The target is a bacterial EndoU nuclease domain-containing protein from Flavobacterium sediminis.

Target sequence (possibly one domain of the protein): MGLEKHLDELVEIINKRKNSFLKYSSKFDENFINHLSGDVEIIKPKLSDIWINSKEWLYRGLQGQGGHWLNESLIVRDIIYPSGISKVKDIPPDIPFRARIGVKSLKGKLFPKNEISSMFPRNWSKERIMEEVAFVYENAQKDASLTKRMATNSNFGKIEGECTNGFKILIEIDINGNIMNAYPKL

Starting minibinder: MTPEEFAEEGMAAIEEAKLSKRDKVLLFEDLYDLLEKLYEEVKDDPEGFKEFQELNIGVQMLRFMVTQ

Predicted starting complex, target first:
């Protein structure tokens, strides 16, 4: 009875997040998965960039962005959190982590991301990530204060909440409430 | 061709071809490959290096125009 009740509670949680995704799947921007997986983007130059005479910064105009889900297009350059771990395989598979990453372009060249990337657990599928994001999104919309914040944002609003794994997810939305980006809040 | 003319012609070509975001990234990857190749060919040649610098200025001006 105690074990069966715990299994029923787990099944209920899983079904709840799957139902959230079914309800809100159309809110995901068409580029959400590409950004989650990592993109190479053209970075706006500073005027000083015009005068630099070395090849070291020729590729500074293209940078990795996004990349919150470890996949074959990403290289982990450094593990920041958990501390003291040097190899990806040693990161506990069910926790979020922080890493410096590089994003592989369509031509196969590696472009570093300048910012430390907040990463979903390595054992989460793309589908699990979208379910958890939808779950957080649904619960945040039930909070009137978050609804007011969404209505007043200009380009990207930010909402957040706990996923079913217990850590917080931060979600970036556009003015229409479309889900543009998401990552663990660490 | 001046750096300004390069950037203006490049922007016009991008608009005419209606390049997607993905295609613009591929274009710039190609432009940077050309800059790197030219740099390696002319880095010890003062006249050739001046041509590299002008092309680089044009590419960065085009980058500025594309990122508006």
């Amino acid at each position: 009875m105690g074990l069966e009740k715990h299994l029923d509670e787990l099944v209920e949680i899983i079904n709840k997040r799957k139902n959230s995704f079914l309800k809100y799947s159309s809110k995901f921007d068409e580029n959400f998965i590409n950004h989650l997986s990592g993109d190479v983007e053209i970075i706006k130059p500073k005027l000083s960039d015009i005068w630099i005479n070395s090849k070291e910064w020729l590729y500074r105009g293209l940078q990795g962005q996004g990349g919150h889900w470890l996949n074959e297009s990403l290289i982990v350059r450094d593990i920041i959190y958990p501390s003291g771990i040097s190899k990806v395989k040693d990161i506990p598979p069910d926790i979020p982590f922080r890493a410096r990453i590089g994003v592989k372009s369509l031509k196969g060249k590696l472009f570093p991301k300048n910012e430390i990337s907040s990463m979903f657990p390595r054992n989460w599928s793309k589908e699990r990530i979208m379910e958890e994001v939808a779950f957080v999104y649904e619960n945040a919309q039930k909070d009137a204060s978050l609804t007011k914040r969404m209505a007043t944002n200009s380009n990207f609003g930010k909402i957040e909440g706990e996923c079913t794994n217990g850590f917080k997810i931060l979600i970036e939305i556009d003015i229409n409430g479309n889900i543009m980006n998401a990552y663990p809040k660490l | 061709m001046t750096p300004e003319e390069f950037a203006e012609e490049g922007m016009a070509a991008i608009e005419e071809a209606k390049l997607s975001k993905r295609d613009k990234v591929l274009l710039f990857e190609d432009l940077y490959d050309l800059l790197e190749k030219l740099y390696e060919e002319v880095k010890d040649d003062p006249e050739g290096f001046k041509e590299f610098q002008e092309l680089n200025i044009g590419v960065q001006m085009l980058r500025f125009m594309v990122t508006q």

Nothing here was tested in an assay, so every structure and every effect on binding is a model's prediction.

## Trial 1

What happens when the binder takes Gln53Lys and Met61Phe, both in helix 3?

Predicted affinity is higher, and this design replaces the starting one as the reference. Gln53 hydrogen-bonds to target Asn53, whereas Lys53 keeps no steady contact here, and neither side chain at binder position 61 holds on to the target. The contacts do not explain the gain, and neither edit can be credited alone.

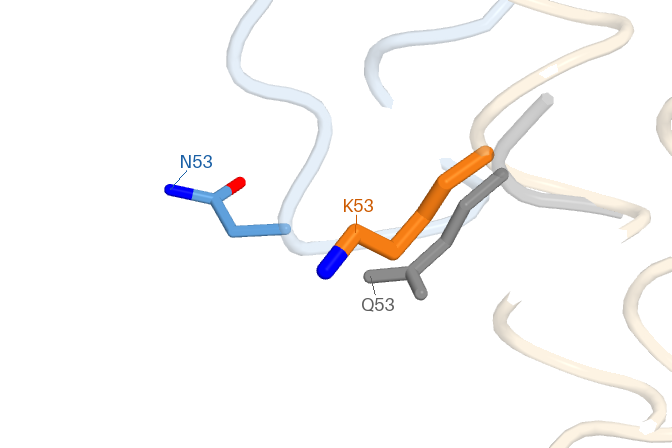
Gln53Lys near target Asn53, with the old side chain in gray, the new one in orange and target residues in blue. Throughout, dashed lines are the polar contacts of just the one model drawn; the description keeps to bonds found in a majority of the models.

## Trial 2

How does the binder fare with Asp23Glu in helix 2 and Val66Ile in helix 3?

The pair is predicted to be harmless but brings no clear gain, so the reference stays. Binder position 23 remains out of steady contact. The longer Ile66 rests against target Ile42, which valine only grazes, and binder Arg22 gains a salt bridge to target Asp39. Added contacts need not add up to an improvement.

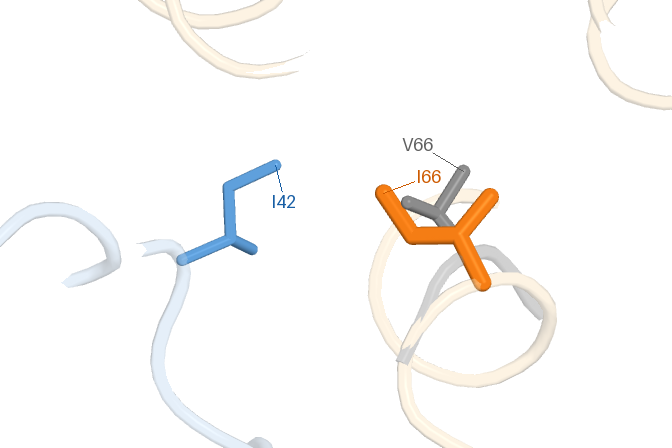
Val66Ile beside target Ile42.

## Trial 3

What comes of Asp33Tyr and Glu36Trp in helix 2?

These edits are disfavored by the calculation and are dropped. Both acids form side-chain hydrogen bonds with target Tyr59, and Asp33 also pairs with target Lys107. The aromatic replacements lose these links, although a backbone hydrogen bond survives and Trp36 lies against target Lys55 and Leu58. Extra bulk seems a poor trade for polar pairing here.

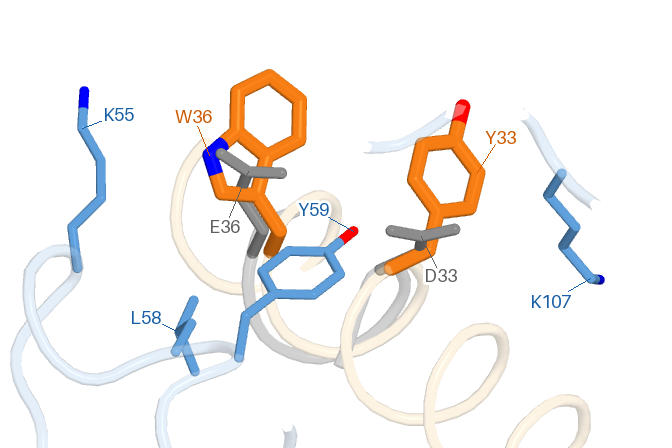
Glu36Trp and Asp33Tyr with target Lys55, Leu58, Tyr59 and Lys107.

## Trial 4

What is the effect of Leu26Tyr and Tyr39Trp, both in helix 2?

Predicted affinity is about the same, leaving the reference in place. Tyr26 keeps leucine's contact with target Leu106 but loses the one with Lys107. Trp39 still meets target Lys55 and spreads onto Ile52 and Ser54. These target loops may accommodate larger rings, or a loss and a gain may cancel.

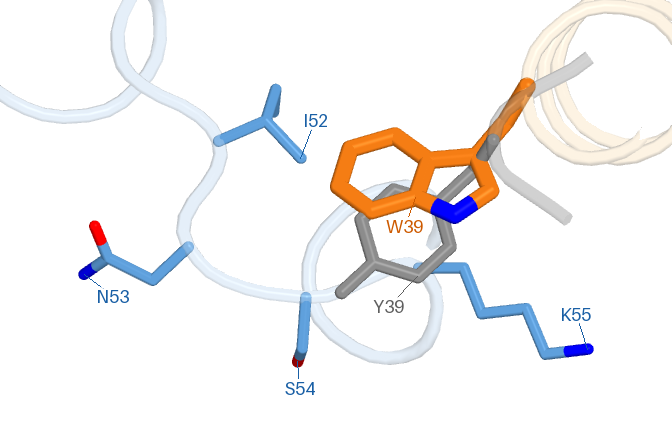
Tyr39Trp with target Ile52, Asn53, Ser54 and Lys55.

## Trial 5

How do Ile57Tyr and Gln60Lys in helix 3 affect the design?

They are predicted to diminish binding sharply and are discarded. Ile57 brushes target Ile50, while Tyr57 finds no steady partner. Lys60 leans on target Pro45 but gives up glutamine's slight contact with Asp49. Nearby, binder Asn56 shifts from target Ile52 to Trp57. Such modest changes do not readily explain so large a drop.

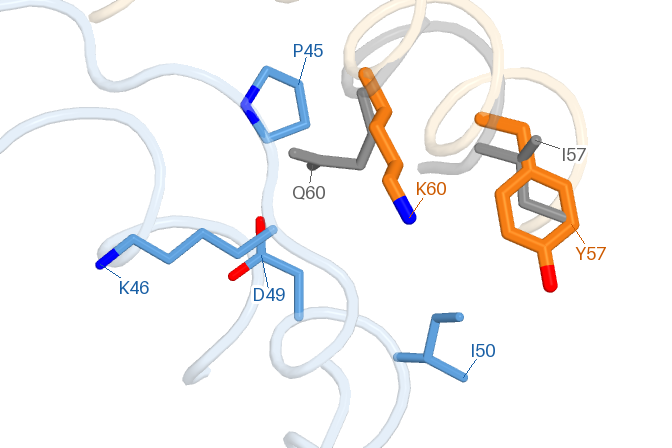
Gln60Lys and Ile57Tyr with target Pro45, Lys46, Asp49 and Ile50.

## Trial 6

What follows from Asp30Asn in helix 2 together with Val66Ile in helix 3?

The calculation favors this pair, and both edits enter the reference. Asn30 replaces a salt bridge to target Lys107 with a hydrogen bond, and Ile66 again adds hydrophobic contact with target Ile42. With binder Glu29 and Asp33 already near that lysine, a neutral amide may ease crowding of negative charge. Val66Ile brought no clear gain in trial 2, which hints at a role for Asn30, but neither edit is tested alone.

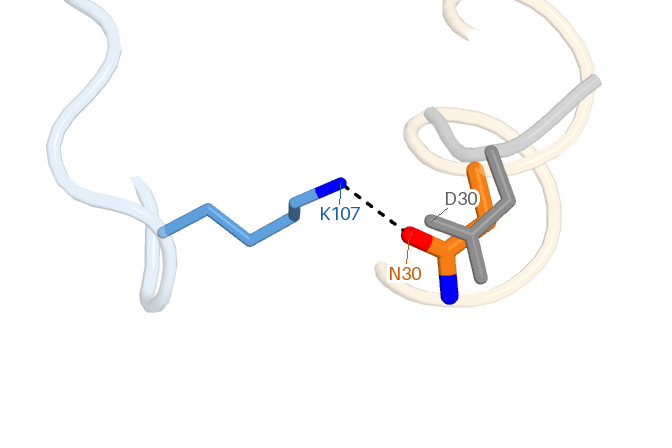
Asp30Asn beside target Lys107.

## Trial 7

What do Lys21Tyr and Leu35Tyr do in helix 2?

Predicted affinity is much lower, and the reference is kept. There, Lys21 forms a salt bridge with target Glu41, and Leu35 sits against target Leu58. Tyrosine cannot supply that positive charge and may fit the leucine contact poorly. The model cannot place this variant with confidence, so its contacts are unknown.

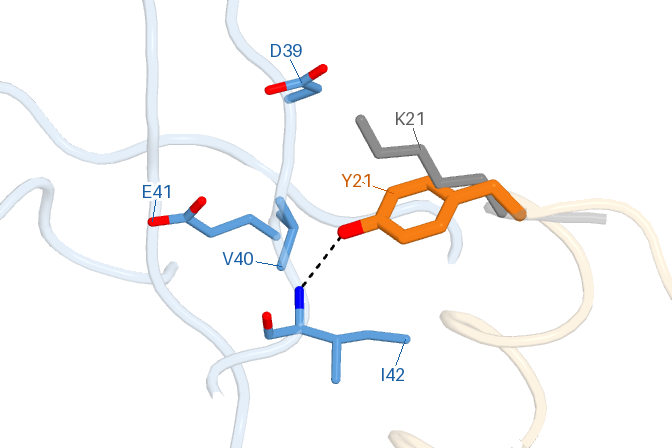
Lys21Tyr with target Asp39, Val40, Glu41 and Ile42.

## Trial 8

How does helix 3 respond to Lys53Glu and Thr67Val?

The calculation strongly disfavors the pair, which is set aside. In the current reference, Lys53 lies against target Asn53, a contact that Glu53 loses. Val67 touches target Ile42 and Lys44 just as threonine does. The charge reversal is a plausible cause, though the loss of threonine's hydroxyl could also matter.

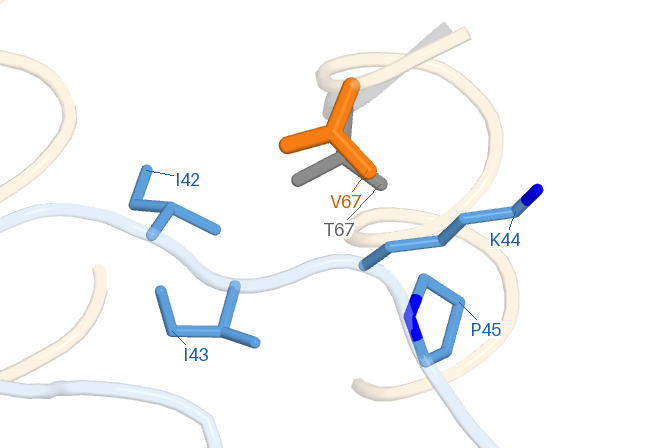
Thr67Val with target Ile42, Ile43, Lys44 and Pro45.

## Trial 9

What results from Asn30Asp in helix 2 and Lys53Leu in helix 3?

Together they are predicted to be very harmful, and neither is kept. They replace the amide that hydrogen-bonds to target Lys107 and the lysine that meets target Asn53. The variant's placement is too uncertain to read new contacts. Earlier references carried Asp30, so its return alone seems unlikely to explain the size of the loss, and leucine may suit its polar surroundings poorly.

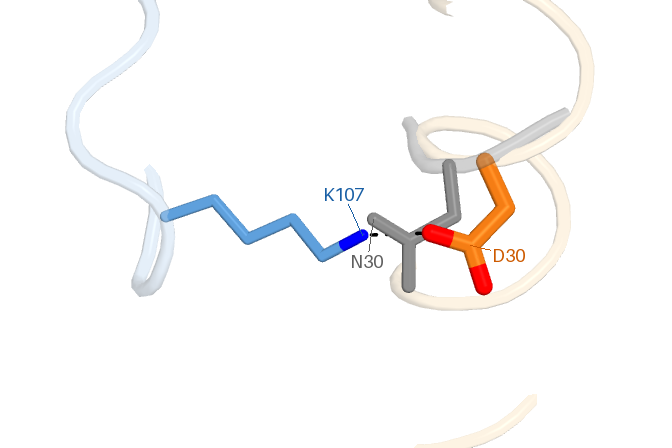
Asn30Asp beside target Lys107.

## Trial 10

What happens with the neighboring helix 2 edits Val25Ala and Leu26Glu?

Predicted affinity falls steeply, so the reference stands. Val25 nestles against target Val40 and Ile42, which the shorter alanine hardly reaches. Leu26 lies along target Lys107, but Glu26 forms no salt bridge there and only skims Leu106. Thinner hydrophobic packing probably underlies the loss.

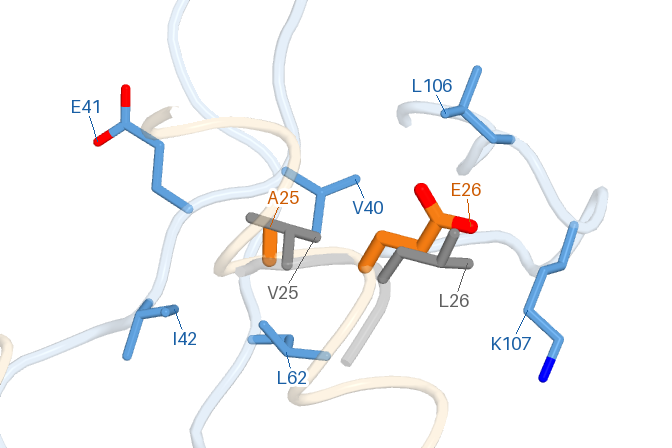
Val25Ala and Leu26Glu with target Val40, Glu41, Ile42, Leu62, Leu106 and Lys107.

## Trial 11

How does the design fare with Glu29Leu in helix 2 and Gln68Val at the binder's C-terminus?

This variant is heavily disfavored by the calculation and is not carried forward. Glu29 fits against target Leu62, Lys107 and Phe111 while hydrogen-bonding to Ser105, a bond leucine's side chain cannot make. Gln68 merely grazes target Lys44. That makes Glu29Leu the likelier cause, although the model finds no reliable binding arrangement to inspect.

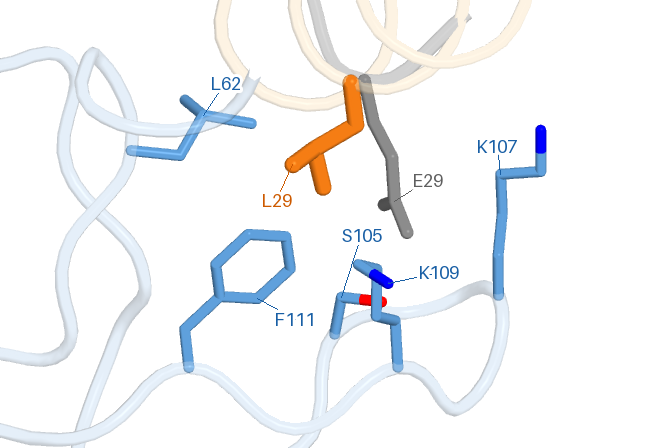
Glu29Leu, with the variant laid onto the earlier design's pose, among target Leu62, Ser105, Lys107, Lys109 and Phe111.

## Trial 12

What is the result of Tyr39Ile in helix 2 with Lys53Glu in helix 3?

Binding is predicted to be greatly diminished, and the edits are dropped. Ile39 loses tyrosine's contact with target Lys55, while binder Tyr32, Asp33 and Leu35 lose contacts along target Leu58 and Tyr59. Glu53 does hydrogen-bond to target Asn53 this time, so mere lack of contact cannot explain both results with glutamate. The shorter side chain at binder position 39 may loosen this stretch of helix 2.

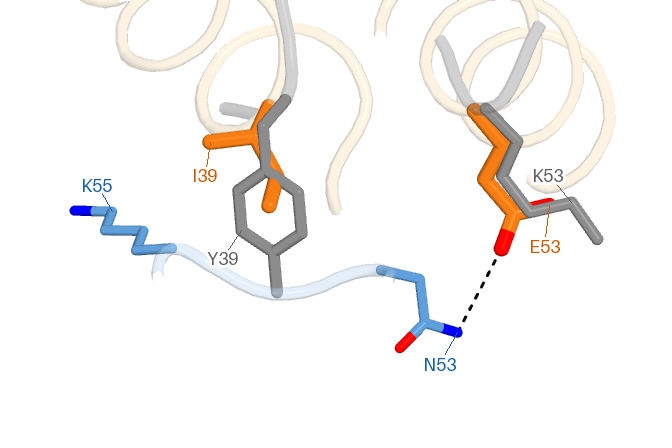
Tyr39Ile and Lys53Glu with target Asn53 and Lys55.

## Trial 13

What comes of pairing Lys21Tyr with Tyr32Ser in helix 2?

The combination is predicted to do great harm, and the reference is unchanged. Tyr21 touches target Glu41 and hydrogen-bonds to the Ile42 backbone, but the salt bridge is gone. Tyr32 covers target Leu58, Tyr59, Gly61 and Leu62, whereas serine scarcely reaches Leu58, and binder Phe52 loses that leucine too. Both the missing charge and the missing ring could contribute.

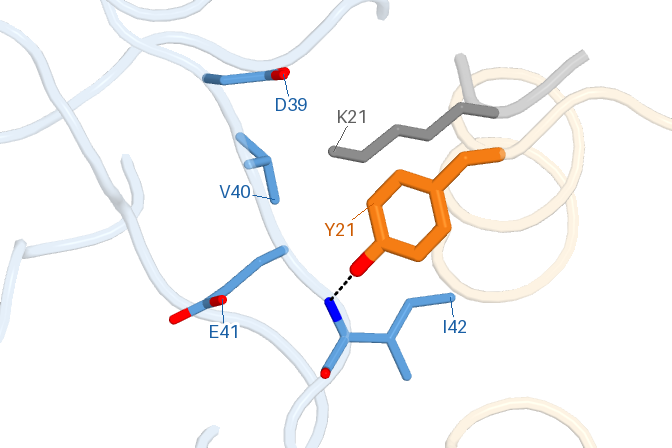
Lys21Tyr with target Asp39, Val40, Glu41 and Ile42.

## Trial 14

How do Glu29Tyr in helix 2 and Arg63Ser in helix 3 change the prediction?

Predicted affinity is far lower, so neither is adopted. Tyr29 spreads over target Tyr59, Leu106 and Lys109 but loses the Ser105 hydrogen bond, and binder Asn30 and Asp33 lose hydrogen bonds of their own. Ser63 keeps a hydrogen bond to the backbone of target Ile43 but lacks arginine's salt bridge to Asp49. Broader contact apparently cannot replace this polar network.

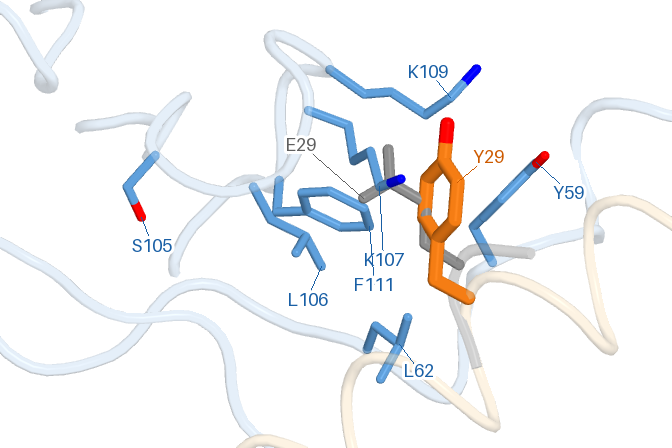
Glu29Tyr with target Tyr59, Leu62, Ser105, Leu106, Lys107, Lys109 and Phe111.

## Trial 15

What do Glu40Lys in helix 2 and Phe64Asp in helix 3 bring?

They bring a large drop in predicted affinity and are left behind. Glu40 pairs with target Lys55, which a lysine would tend to repel, and Lys40 makes no lasting contact. Asp64 touches target Lys44 but abandons Pro45, a natural partner for phenylalanine's ring. Binder Arg63 also loses its hydrogen bond to the target backbone. Either edit could be responsible.

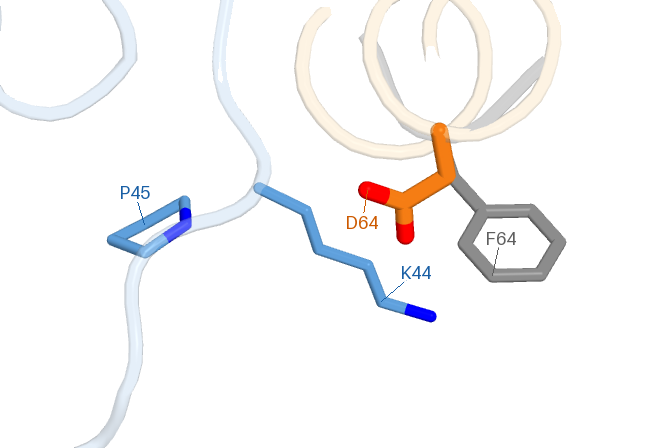
Phe64Asp with target Lys44 and Pro45.

## Trial 16

What is the effect of Phe52Tyr and Arg63Lys in helix 3?

The calculation disfavors them by a wide margin, and the reference holds. Tyr52 hydrogen-bonds to the backbone of target Ser54 but leaves Asn53 and Leu58. Lys63 stays against target Pro45 and Gly61, yet loses both the Asp49 salt bridge and the bond to the Ile43 backbone. Charge alone may not substitute for the reach and hydrogen bonding of arginine's guanidinium group.

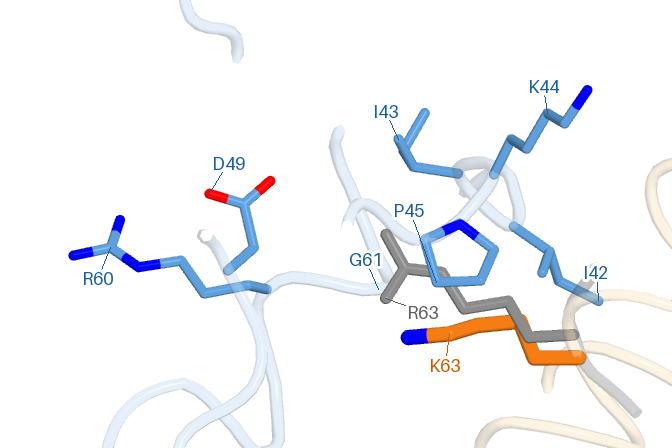
Arg63Lys with target Ile42, Ile43, Lys44, Pro45, Asp49, Arg60 and Gly61.

## Trial 17

How does helix 2 take Lys24Met and Val25Ile?

The edits are predicted to be harmful and are not retained. Met24, like lysine, only brushes target Ile42, and Ile25 keeps valine's contacts with target Val40 and Ile42. Binder Lys21, however, no longer lies snugly against target Glu41. The extra bulk may nudge this end of the helix.

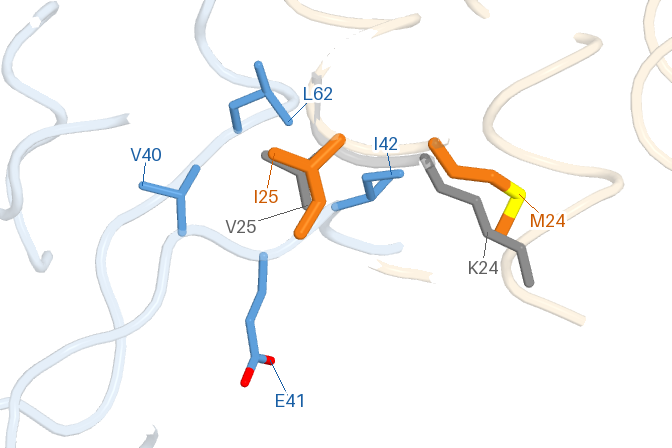
Val25Ile and Lys24Met with target Val40, Glu41, Ile42 and Leu62.

## Trial 18

What happens when Val25Ile in helix 2 comes with Phe61Leu in helix 3?

Predicted affinity is lower, and the reference remains. Phe61 touches target Ile50 in the current reference, but the smaller leucine does not. Ile25 keeps its target partners, and binder Lys21 again loses its close fit against target Glu41. The repeat suggests that isoleucine is too large here, though it is never tested alone.

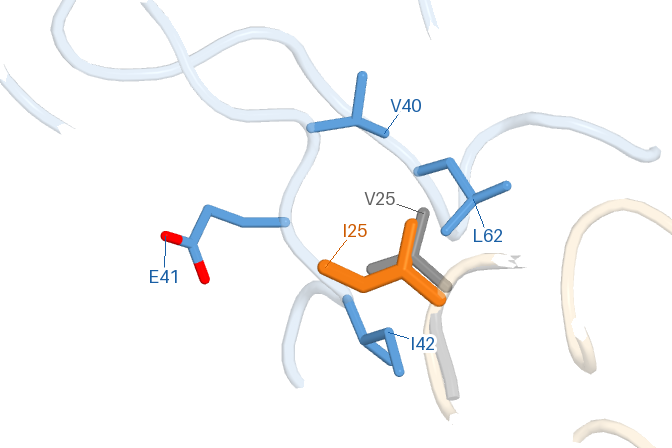
Val25Ile with target Val40, Glu41, Ile42 and Leu62.

## The resulting design

The best design overall comes from trial 6 and carries Asp30Asn, Gln53Lys, Met61Phe and Val66Ile. Its predicted affinity is far higher than that of the starting design, and its interface is modelled with confidence.

Final sequence: MTPEEFAEEGMAAIEEAKLSKRDKVLLFENLYDLLEKLYEEVKDDPEGFKEFKELNIGVQFLRFMITQ

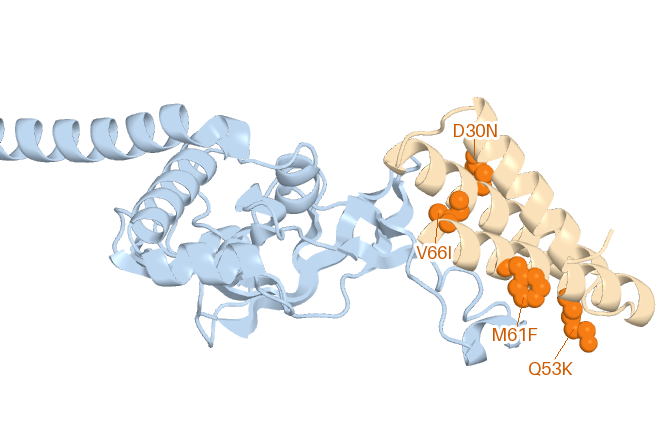
The whole final complex, with the target in pale blue, the binder in pale orange and side chains that differ from the start as orange spheres.

## What the target wants from a binder

Because edits come in pairs, preferences at single positions are inferences. The predictions favor closely fitted hydrophobic contacts from binder helices 2 and 3: Val25, Phe28 and Ile66 around target Ile42; Tyr32, Leu35 and Phe52 around target Leu58; and Phe61 and Phe64 against target Ile50 and Pro45, respectively. An aromatic side chain at binder position 39 suits target Lys55.

They also favor specific polar partners: binder Lys21 for target Glu41, Glu29 for Ser105, neutral Asn30 for Lys107, Asp33 and Glu36 for Tyr59, Glu40 for Lys55, and Arg63 for Asp49 and the Ile43 backbone. Beside target Asn53, designs with a lysine at binder position 53 fare better than those with glutamate or leucine.

The predictions argue against trading these polar partners for bulk, reversing their charges, shrinking Tyr32 or Phe64, or changing the size of Val25. Even swaps as conservative as Arg63Lys and Val25Ile appear only in designs with lower predicted affinity.